User: An arginine on the target, a four helix bundle protein from the PVC group, holds a nanobody's CDR3 loop through backbone hydrogen bonds and a salt bridge. These are the sequences, each numbered sequentially rather than by an antibody scheme.

Target: MPENSKKYDLEERTFEFARDVRVFVRKLKKDIPNIEDSKQLVRASGSVGANYIEANEALSKKDFIMRIKICRKEAKESVFWLKLISAEDDSSLEKERQRLLQEGI

Starting nanobody: EVKLVESGGGLVQPGGSLRLSCAASGSISSFAAIGWYRQTPGKQRDLVADIKNNGGTFYGDSVKGRFTISRDNTKNTVYLQMNSLKPEDTAVYYCYGLHLFESDYWGQGTQVTVSS

In silico complex, binder last:
Amino acid sequence: MPENSKKYDLEERTFEFARDVRVFVRKLKKDIPNIEDSKQLVRASGSVGANYIEANEALSKKDFIMRIKICRKEAKESVFWLKLISAEDDSSLEKERQRLLQEGI
Amino acid sequence: EVKLVESGGGLVQPGGSLRLSCAASGSISSFAAIGWYRQTPGKQRDLVADIKNNGGTFYGDSVKGRFTISRDNTKNTVYLQMNSLKPEDTAVYYCYGLHLFESDYWGQGTQVTVSS
């Protein structure tokens, strides 16, 4: 089945986002700005999924909301780093950057 | 753009039932939770019920056992079945969506009045 056939499963969706970020980052040119920005992107995108898993384990509504807001913050941070990263002249890599931007938005 | 539109409110006698619907104009797949809050004049909005993306639910203490929340993903709609209604349930009921990525979404509200 296609990986996106479970789009109503946010645990799977957030995991796939983090995985796809890692694939994208491995293809980037390794200049100093891209290396530093990629470290932040990898951390933030993984944190979205990790905090969503924690949210699903929450015992109270208040704790659930707190964890979801952390996920929201980390997703916005992921978008920020994606906007800073340069795919330069690689058009397929630029397409992937734009797709990941849309997913994080 | 996602909009939340409530329906199903009205006037009912104590002990009666109503079913509220909240229809989303777009996909509800990015909502971590969607459900209802209610507000009486002069008071803050209180959680009535919501349903999480994974199917788990929260209910306010005053409605447990009487109200049931459910979701139909194919219709992008969340339902609140309200049974054994009491005058204390009289309020404006707002659909509310806790979005994973964007600011929260609120509906326009639907009036529920429980009076003999």
């Amino acid at each position: 089945m296609p990986e996106n056939s479970k789009k109503y499963d946010l645990e799977e969706r957030t995991f796939e986002f983090a995985r796809d970020v890692r694939v994208f980052v491995r293809k980037l040119k390794k200049d100093i700005p891209n290396i530093e920005d990629s470290k932040q992107l990898v951390r933030a995108s993984g944190s979205v999924g990790a905090n969503y898993i924690e949210a699903n384990e929450a015992l109270s509504k208040k704790d659930f909301i707190m964890r979801i807001k952390i996920c929201r913050k980390e997703a916005k941070e992921s978008v920020f780093w994606l906007k800073l990263i340069s795919a330069e002249d690689d058009s397929s890599l630029e397409k992937e950057r734009q797709r990941l931007l849309q997913e994080g938005i | 753009e996602v909009k939340l539109v409530e329906s199903g409110g009205g006037l009912v006698q104590p002990g009666g039932s109503l079913r509220l619907s909240c229809a989303a104009s777009g996909s509800i797949s990015s909502f971590a939770a969607i459900g209802w809050y209610r507000q009486t004049p002069g008071k803050q909005r209180d959680l009535v019920a919501d349903i999480k993306n994974n199917g788990g639910t929260f209910y306010g203490d005053s409605v447990k056992g009487r109200f049931t929340i459910s979701r139909d993903n194919t219709k992008n709609t969340v339902y609140l079945q309200m049974n054994s209604l009491k005058p204390e349930d009289t309020a404006v009921y707002y659909c509310y969506g806790l979005h994973l990525f964007e600011s929260d979404y609120w509906g326009q509200g639907t009036q529920v009045t429980v009076s003999s």

Reply: That is target Arg72. The structures here are modelled, so every binding effect is a prediction too.

User: Would the nanobody's p.Phe101Gly variant lose grip on the target?

Reply: Yes, its predicted grip loosens sharply. In CDR3, Phe101 rests against target Ala75 and Ile105. Glycine probably leaves that hydrophobic patch uncovered, and no reliable pose emerges.

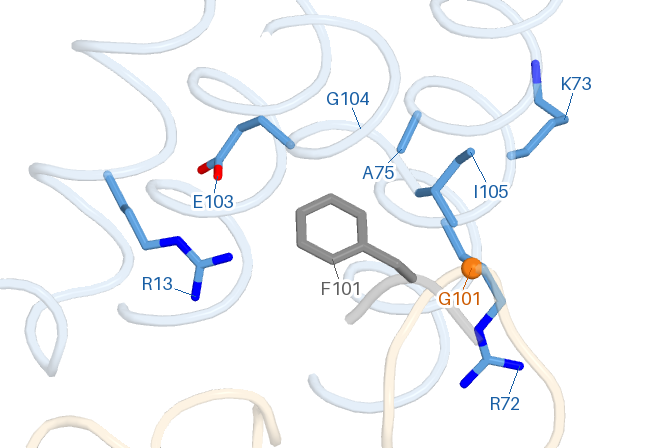
p.Phe101Gly overlaid on the earlier pose near target Ala75 and Ile105, with the old side chain gray, the new residue orange and the target blue. Here and below, any dashes link polar atoms that lie close in one sampled model; a bond that most other predictions lack is treated as absent in the text.

User: Is p.Asn53Ser predicted to bind more strongly?

Reply: No, more weakly. In CDR2, Asn53 hydrogen-bonds to the backbone of target Tyr8 and Leu10. Serine may be too short to do likewise, though its placement is uncertain.

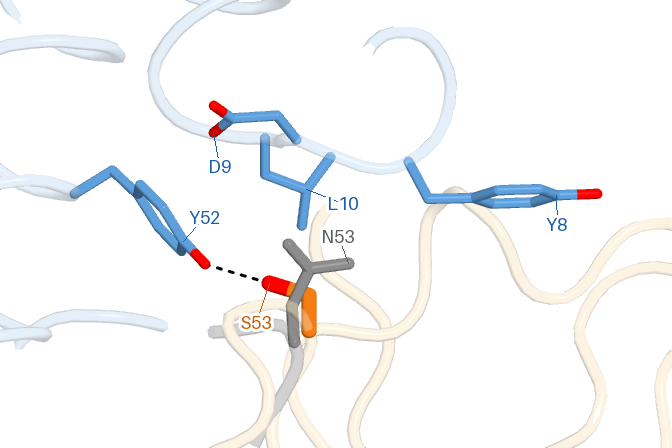
p.Asn53Ser near target Tyr8 and Leu10.

User: Is binding preserved in p.Ser29Ala?

Reply: Preserved and greatly improved, in the prediction. This CDR1 position still leans on target Tyr8 and gains a backbone hydrogen bond to target Arg13, while framework Asn73 gains one to that tyrosine. Losing the hydroxyl may let the loop settle better. This becomes the parent, the design that receives the next mutations.

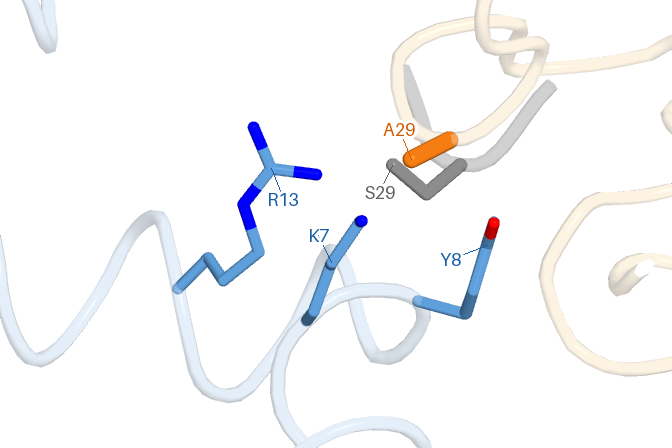
p.Ser29Ala near target Tyr8 and Arg13.

User: Which way does binding move with p.Asn53Tyr and p.Phe58Ile?

Reply: Steeply downward, as modelled, with no dependable pose. In CDR2, Phe58 only grazes target Lys61 in the parent, so losing Asn53's hydrogen bonds is the likelier cause, though the mutations aren't separated.

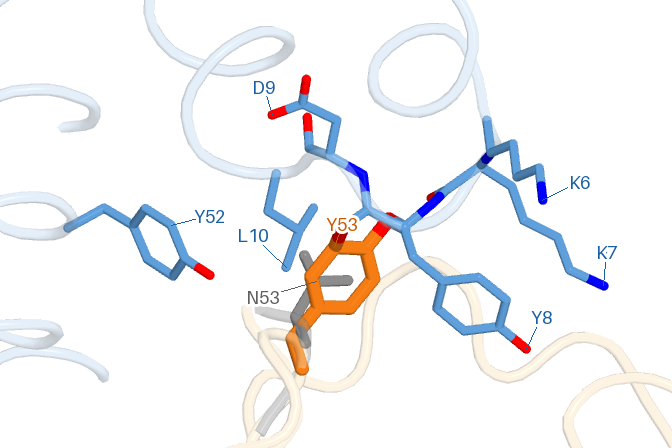
p.Asn53Tyr near target Tyr8 and Leu10.

User: Is the p.Ala29Ile, p.Phe101Ala variant stronger or weaker than the parent?

Reply: Much weaker, by prediction. Ile29 lies against target Lys7 and Tyr8 but loses the bond to Arg13. Ala101 merely brushes target Ala75, Gly104 and Ile105, which the ring covered. A new backbone bond between binder Leu100 and target Arg72 apparently cannot compensate.

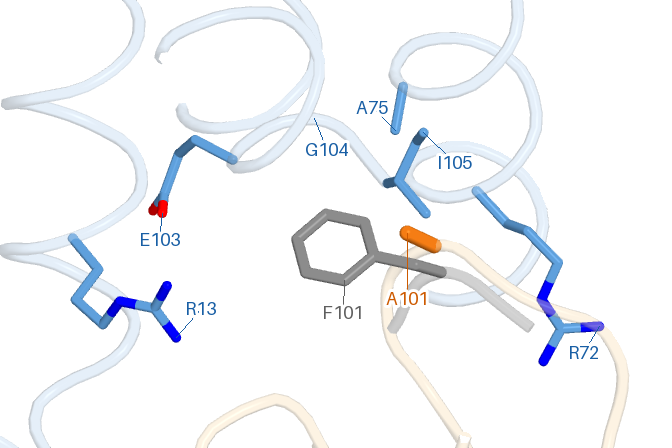
p.Phe101Ala near target Ala75, Gly104 and Ile105.

User: Would p.Ser30Arg with p.Phe101Pro loosen the grip?

Reply: Yes, the computed grip is far looser, and the pose is unresolved. In CDR1, Ser30 hydrogen-bonds to target Arg13, where another arginine might be repelled. Proline removes the aromatic ring and constrains CDR3. Either could be responsible.

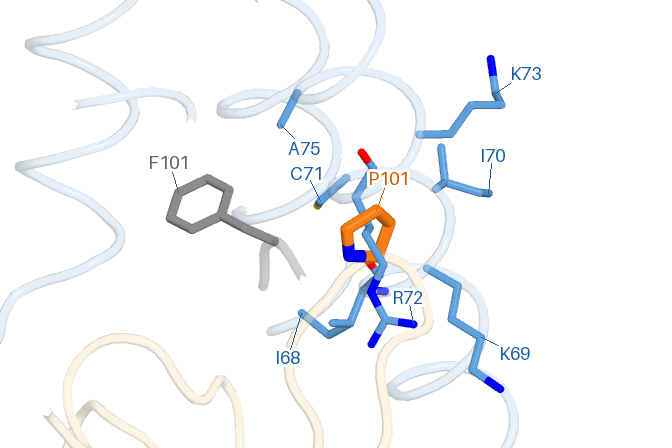
p.Phe101Pro overlaid on the earlier pose near target Arg72 and Ala75.

User: Should p.Ala32Asn with p.Glu102Val bind more strongly?

Reply: No, it is predicted to bind far more weakly, without a settled pose. Ala32 in CDR1 touches target Ile68, a greasy neighbour for a polar amide. Glu102 in CDR3 bonds to target Arg72 through its backbone, so valine's effect is harder to judge.

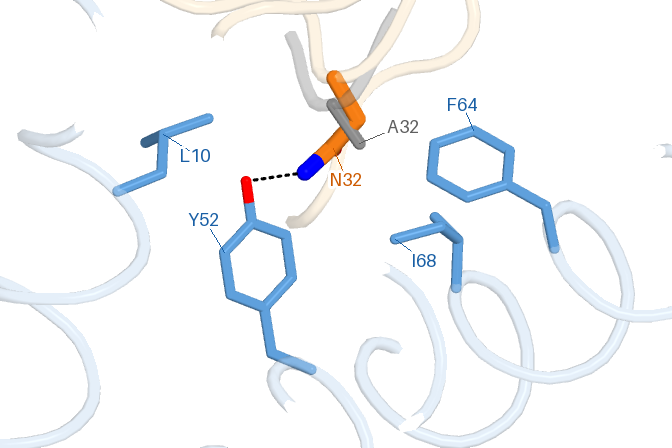
p.Ala32Asn near target Phe64 and Ile68.

User: Does binding survive p.Phe101Tyr with p.Ser103Phe?

Reply: Predicted binding is greatly reduced, and placement is unreliable. Tyrosine brings a hydroxyl to Phe101's largely nonpolar patch, while phenylalanine adds bulk where CDR3's Ser103 skims target Arg72. Either might disrupt the fit.

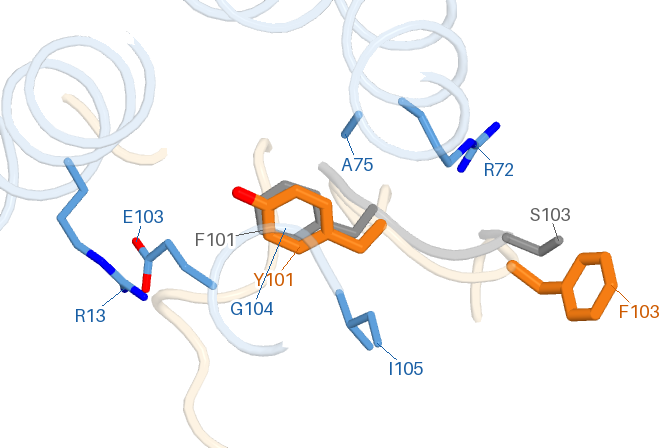
p.Phe101Tyr and p.Ser103Phe, with target Arg72, Ala75 and Ile105.

User: In which direction do p.Ser30Lys and p.Ser103Gly shift binding?

Reply: Upward: predicted binding improves, making this the parent. Lys30 trades serine's bond to target Arg13 for hydrogen bonds to the backbone of target Gln102, Glu103 and Ile105. An amine suits the exposed carbonyls at a helix end, which may outweigh the like charge of Arg13 nearby. Gly103 still just skims target Arg72. Binder Leu100 gains contact with target Tyr52, while binder Ala29 and Glu102 lose their backbone bonds. Neither mutation can take sole credit.

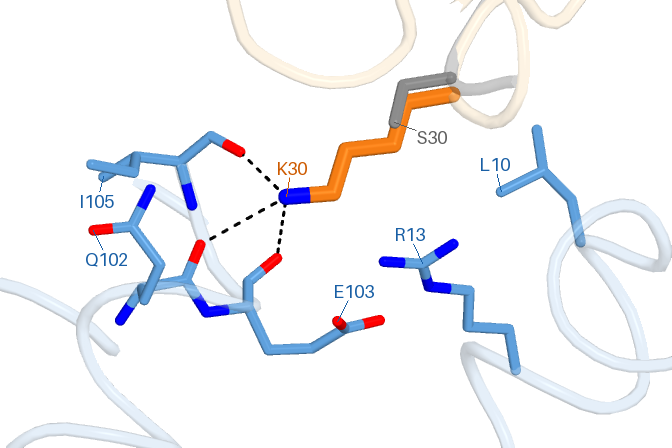
p.Ser30Lys near target Arg13, Gln102, Glu103 and Ile105.

User: Do p.Phe31Val and p.Leu100Ile make a stronger binder or a weaker one?

Reply: A stronger one, as modelled, and both carry forward. In CDR3, Ile100 keeps leucine's contacts with target Leu10, Tyr52 and Cys71, gives up Ile68 and gains a backbone bond to Arg72. In CDR1, Val31 hardly meets target Leu10, just like the phenylalanine. Elsewhere, binder Ala32 gains target Phe64, while binder Asn53 loses its bond to target Tyr8. These and other mixed shifts single out no cause.

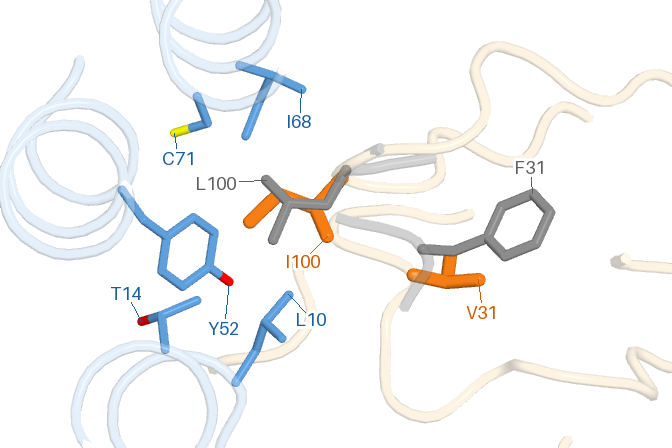
p.Leu100Ile and p.Phe31Val, with target Leu10, Tyr52 and Cys71.

User: Would p.Asn53Pro with p.Gly55Leu lose grip?

Reply: Yes, the predicted grip loosens. Proline cannot donate Asn53's hydrogen bond to target Leu10 and only grazes target Tyr8 and Tyr52. Position 55 in CDR2 makes no lasting contact with either residue in place. Bonds from binder Lys52 to target Asn56 and binder Ile100 to target Arg72 also disappear.

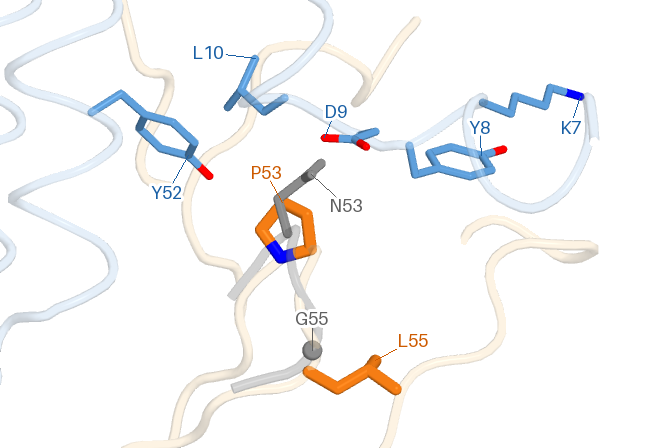
p.Asn53Pro and p.Gly55Leu, with target Tyr8, Leu10 and Tyr52.

User: Is tighter binding expected from p.Asn53Arg with p.Phe101His?

Reply: No, binding is expected to be far weaker, with no trustworthy pose. Arginine may be too long to mimic Asn53's bond to target Leu10. Histidine is smaller and more polar than Phe101, which now also covers target Val48.

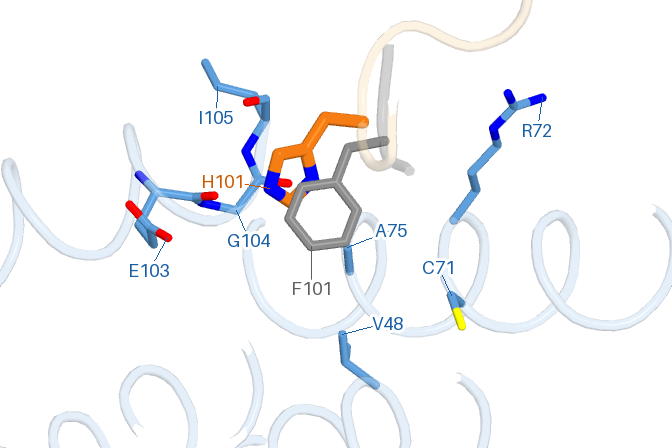
p.Phe101His overlaid on the earlier pose near target Val48, Ala75 and Ile105.

User: Is binding retained in p.Ala32His?

Reply: No, predicted binding falls heavily. Ala32 nestles against target Phe64 and Ile68, and a polar ring probably fits that spot poorly. The pose is uncertain, but this mutation alone suffices for the loss.

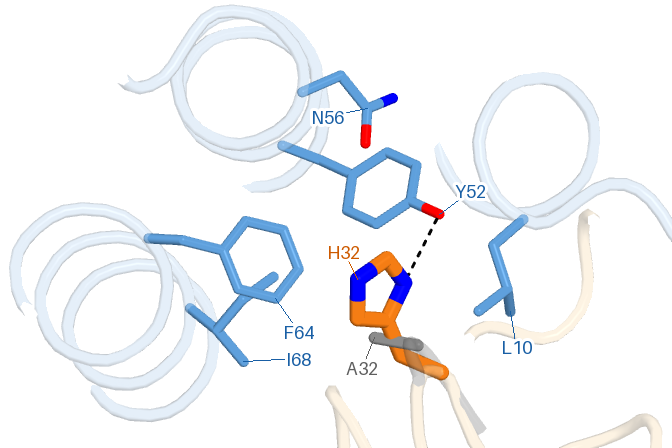
p.Ala32His near target Phe64 and Ile68.

User: Which way does binding go with p.Ala32Ser and p.Ile100Leu?

Reply: Sharply downward, in the prediction. Ser32 keeps target Phe64 but loses Ile68. Leu100 regains target Ile68 and retains isoleucine's contacts. Earlier parents carried leucine, so I suspect serine's polarity, though these small contact changes hardly explain such a drop.

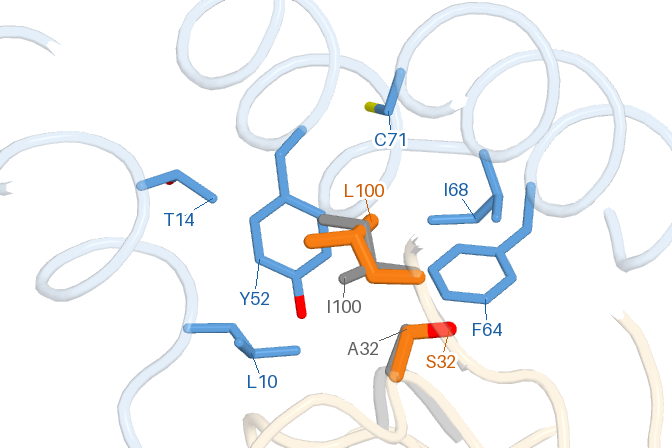
p.Ile100Leu and p.Ala32Ser, with target Tyr52, Phe64 and Ile68.

User: Is p.Ala32Pro with p.Phe101Leu stronger or weaker than the parent?

Reply: Far weaker, as computed, and it cannot be placed reliably. Proline may distort CDR1 beside target Phe64 and Ile68. Leucine is hydrophobic but lacks the flat ring that spans target Val48, Ala75 and Ile105.

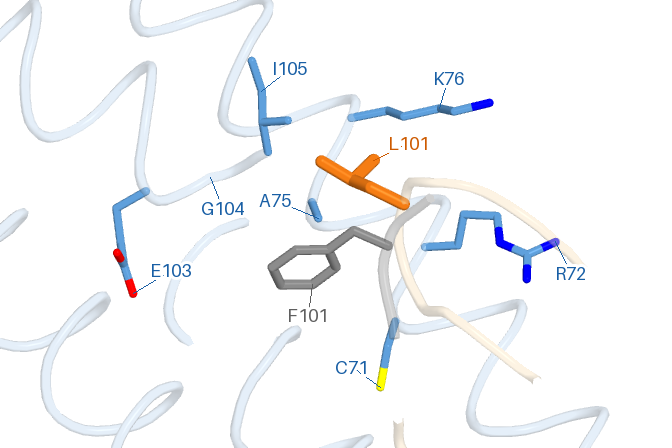
p.Phe101Leu near target Ala75, Gly104 and Ile105.

User: Would p.Leu98Tyr with p.Ile100Tyr weaken the grip?

Reply: Yes, the predicted grip is much looser, with no convincing pose. In CDR3, Leu98 sits against target Phe64 and Ile68, and Ile100 against target Leu10, Tyr52 and Cys71. Tyrosines plausibly overfill these spaces.

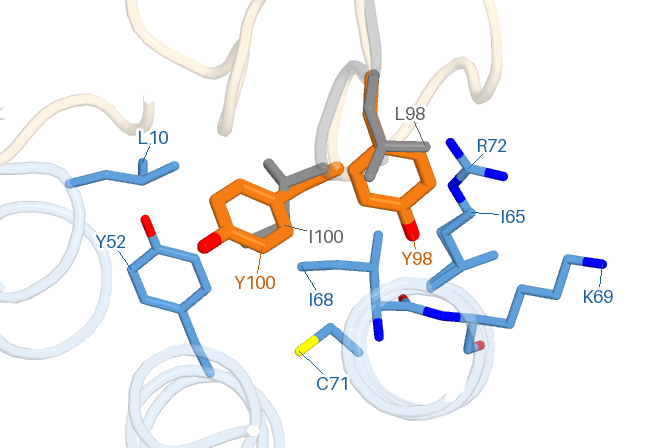
p.Ile100Tyr and p.Leu98Tyr overlaid on the earlier pose near target Leu10, Tyr52 and Ile68.

User: Which design comes out best?

Reply: The one combining p.Ser29Ala, p.Ser30Lys, p.Phe31Val, p.Leu100Ile and p.Ser103Gly. It has a confidently modelled interface and is predicted to bind far better than the start.

Final nanobody: EVKLVESGGGLVQPGGSLRLSCAASGSIAKVAAIGWYRQTPGKQRDLVADIKNNGGTFYGDSVKGRFTISRDNTKNTVYLQMNSLKPEDTAVYYCYGLHIFEGDYWGQGTQVTVSS

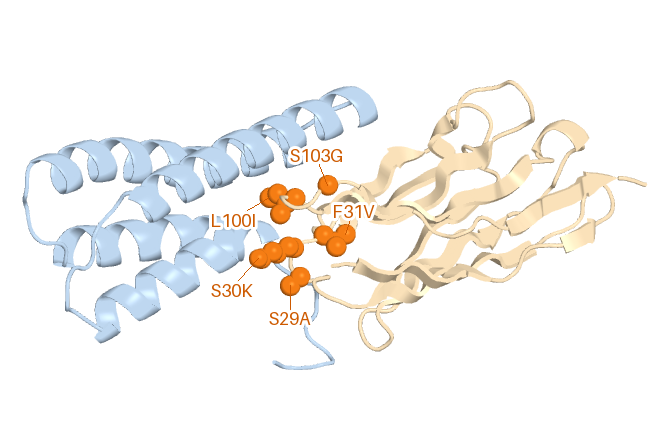
The final complex, with the target pale blue, the binder pale orange and side chains that differ from the start as orange spheres.

User: What does this target want from a binder?

Reply: The predictions favor a snug hydrophobic centre: binder Phe101 over target Val48, Ala75 and Ile105, aliphatic Leu98 and Ile100 alongside, and little Ala32 against target Phe64 and Ile68.

Around it, they favor Asn53 bonding to the backbone of target Leu10, alanine over serine at binder position 29 and, with less certainty, Lys30 reaching the target's C-terminal backbone. The best model also keeps target Arg72 engaged by the CDR3 backbone and binder Asp104, and pairs binder Asp50 with target Lys61, although neither aspartate is varied.

They argue against replacing the binder's Phe101 or Asn53, putting anything larger or more polar at 32, or crowding 98 and 100 with tyrosines. The clearest warnings are p.Phe101Gly, p.Asn53Ser and p.Ala32His, since the others come from paired mutations.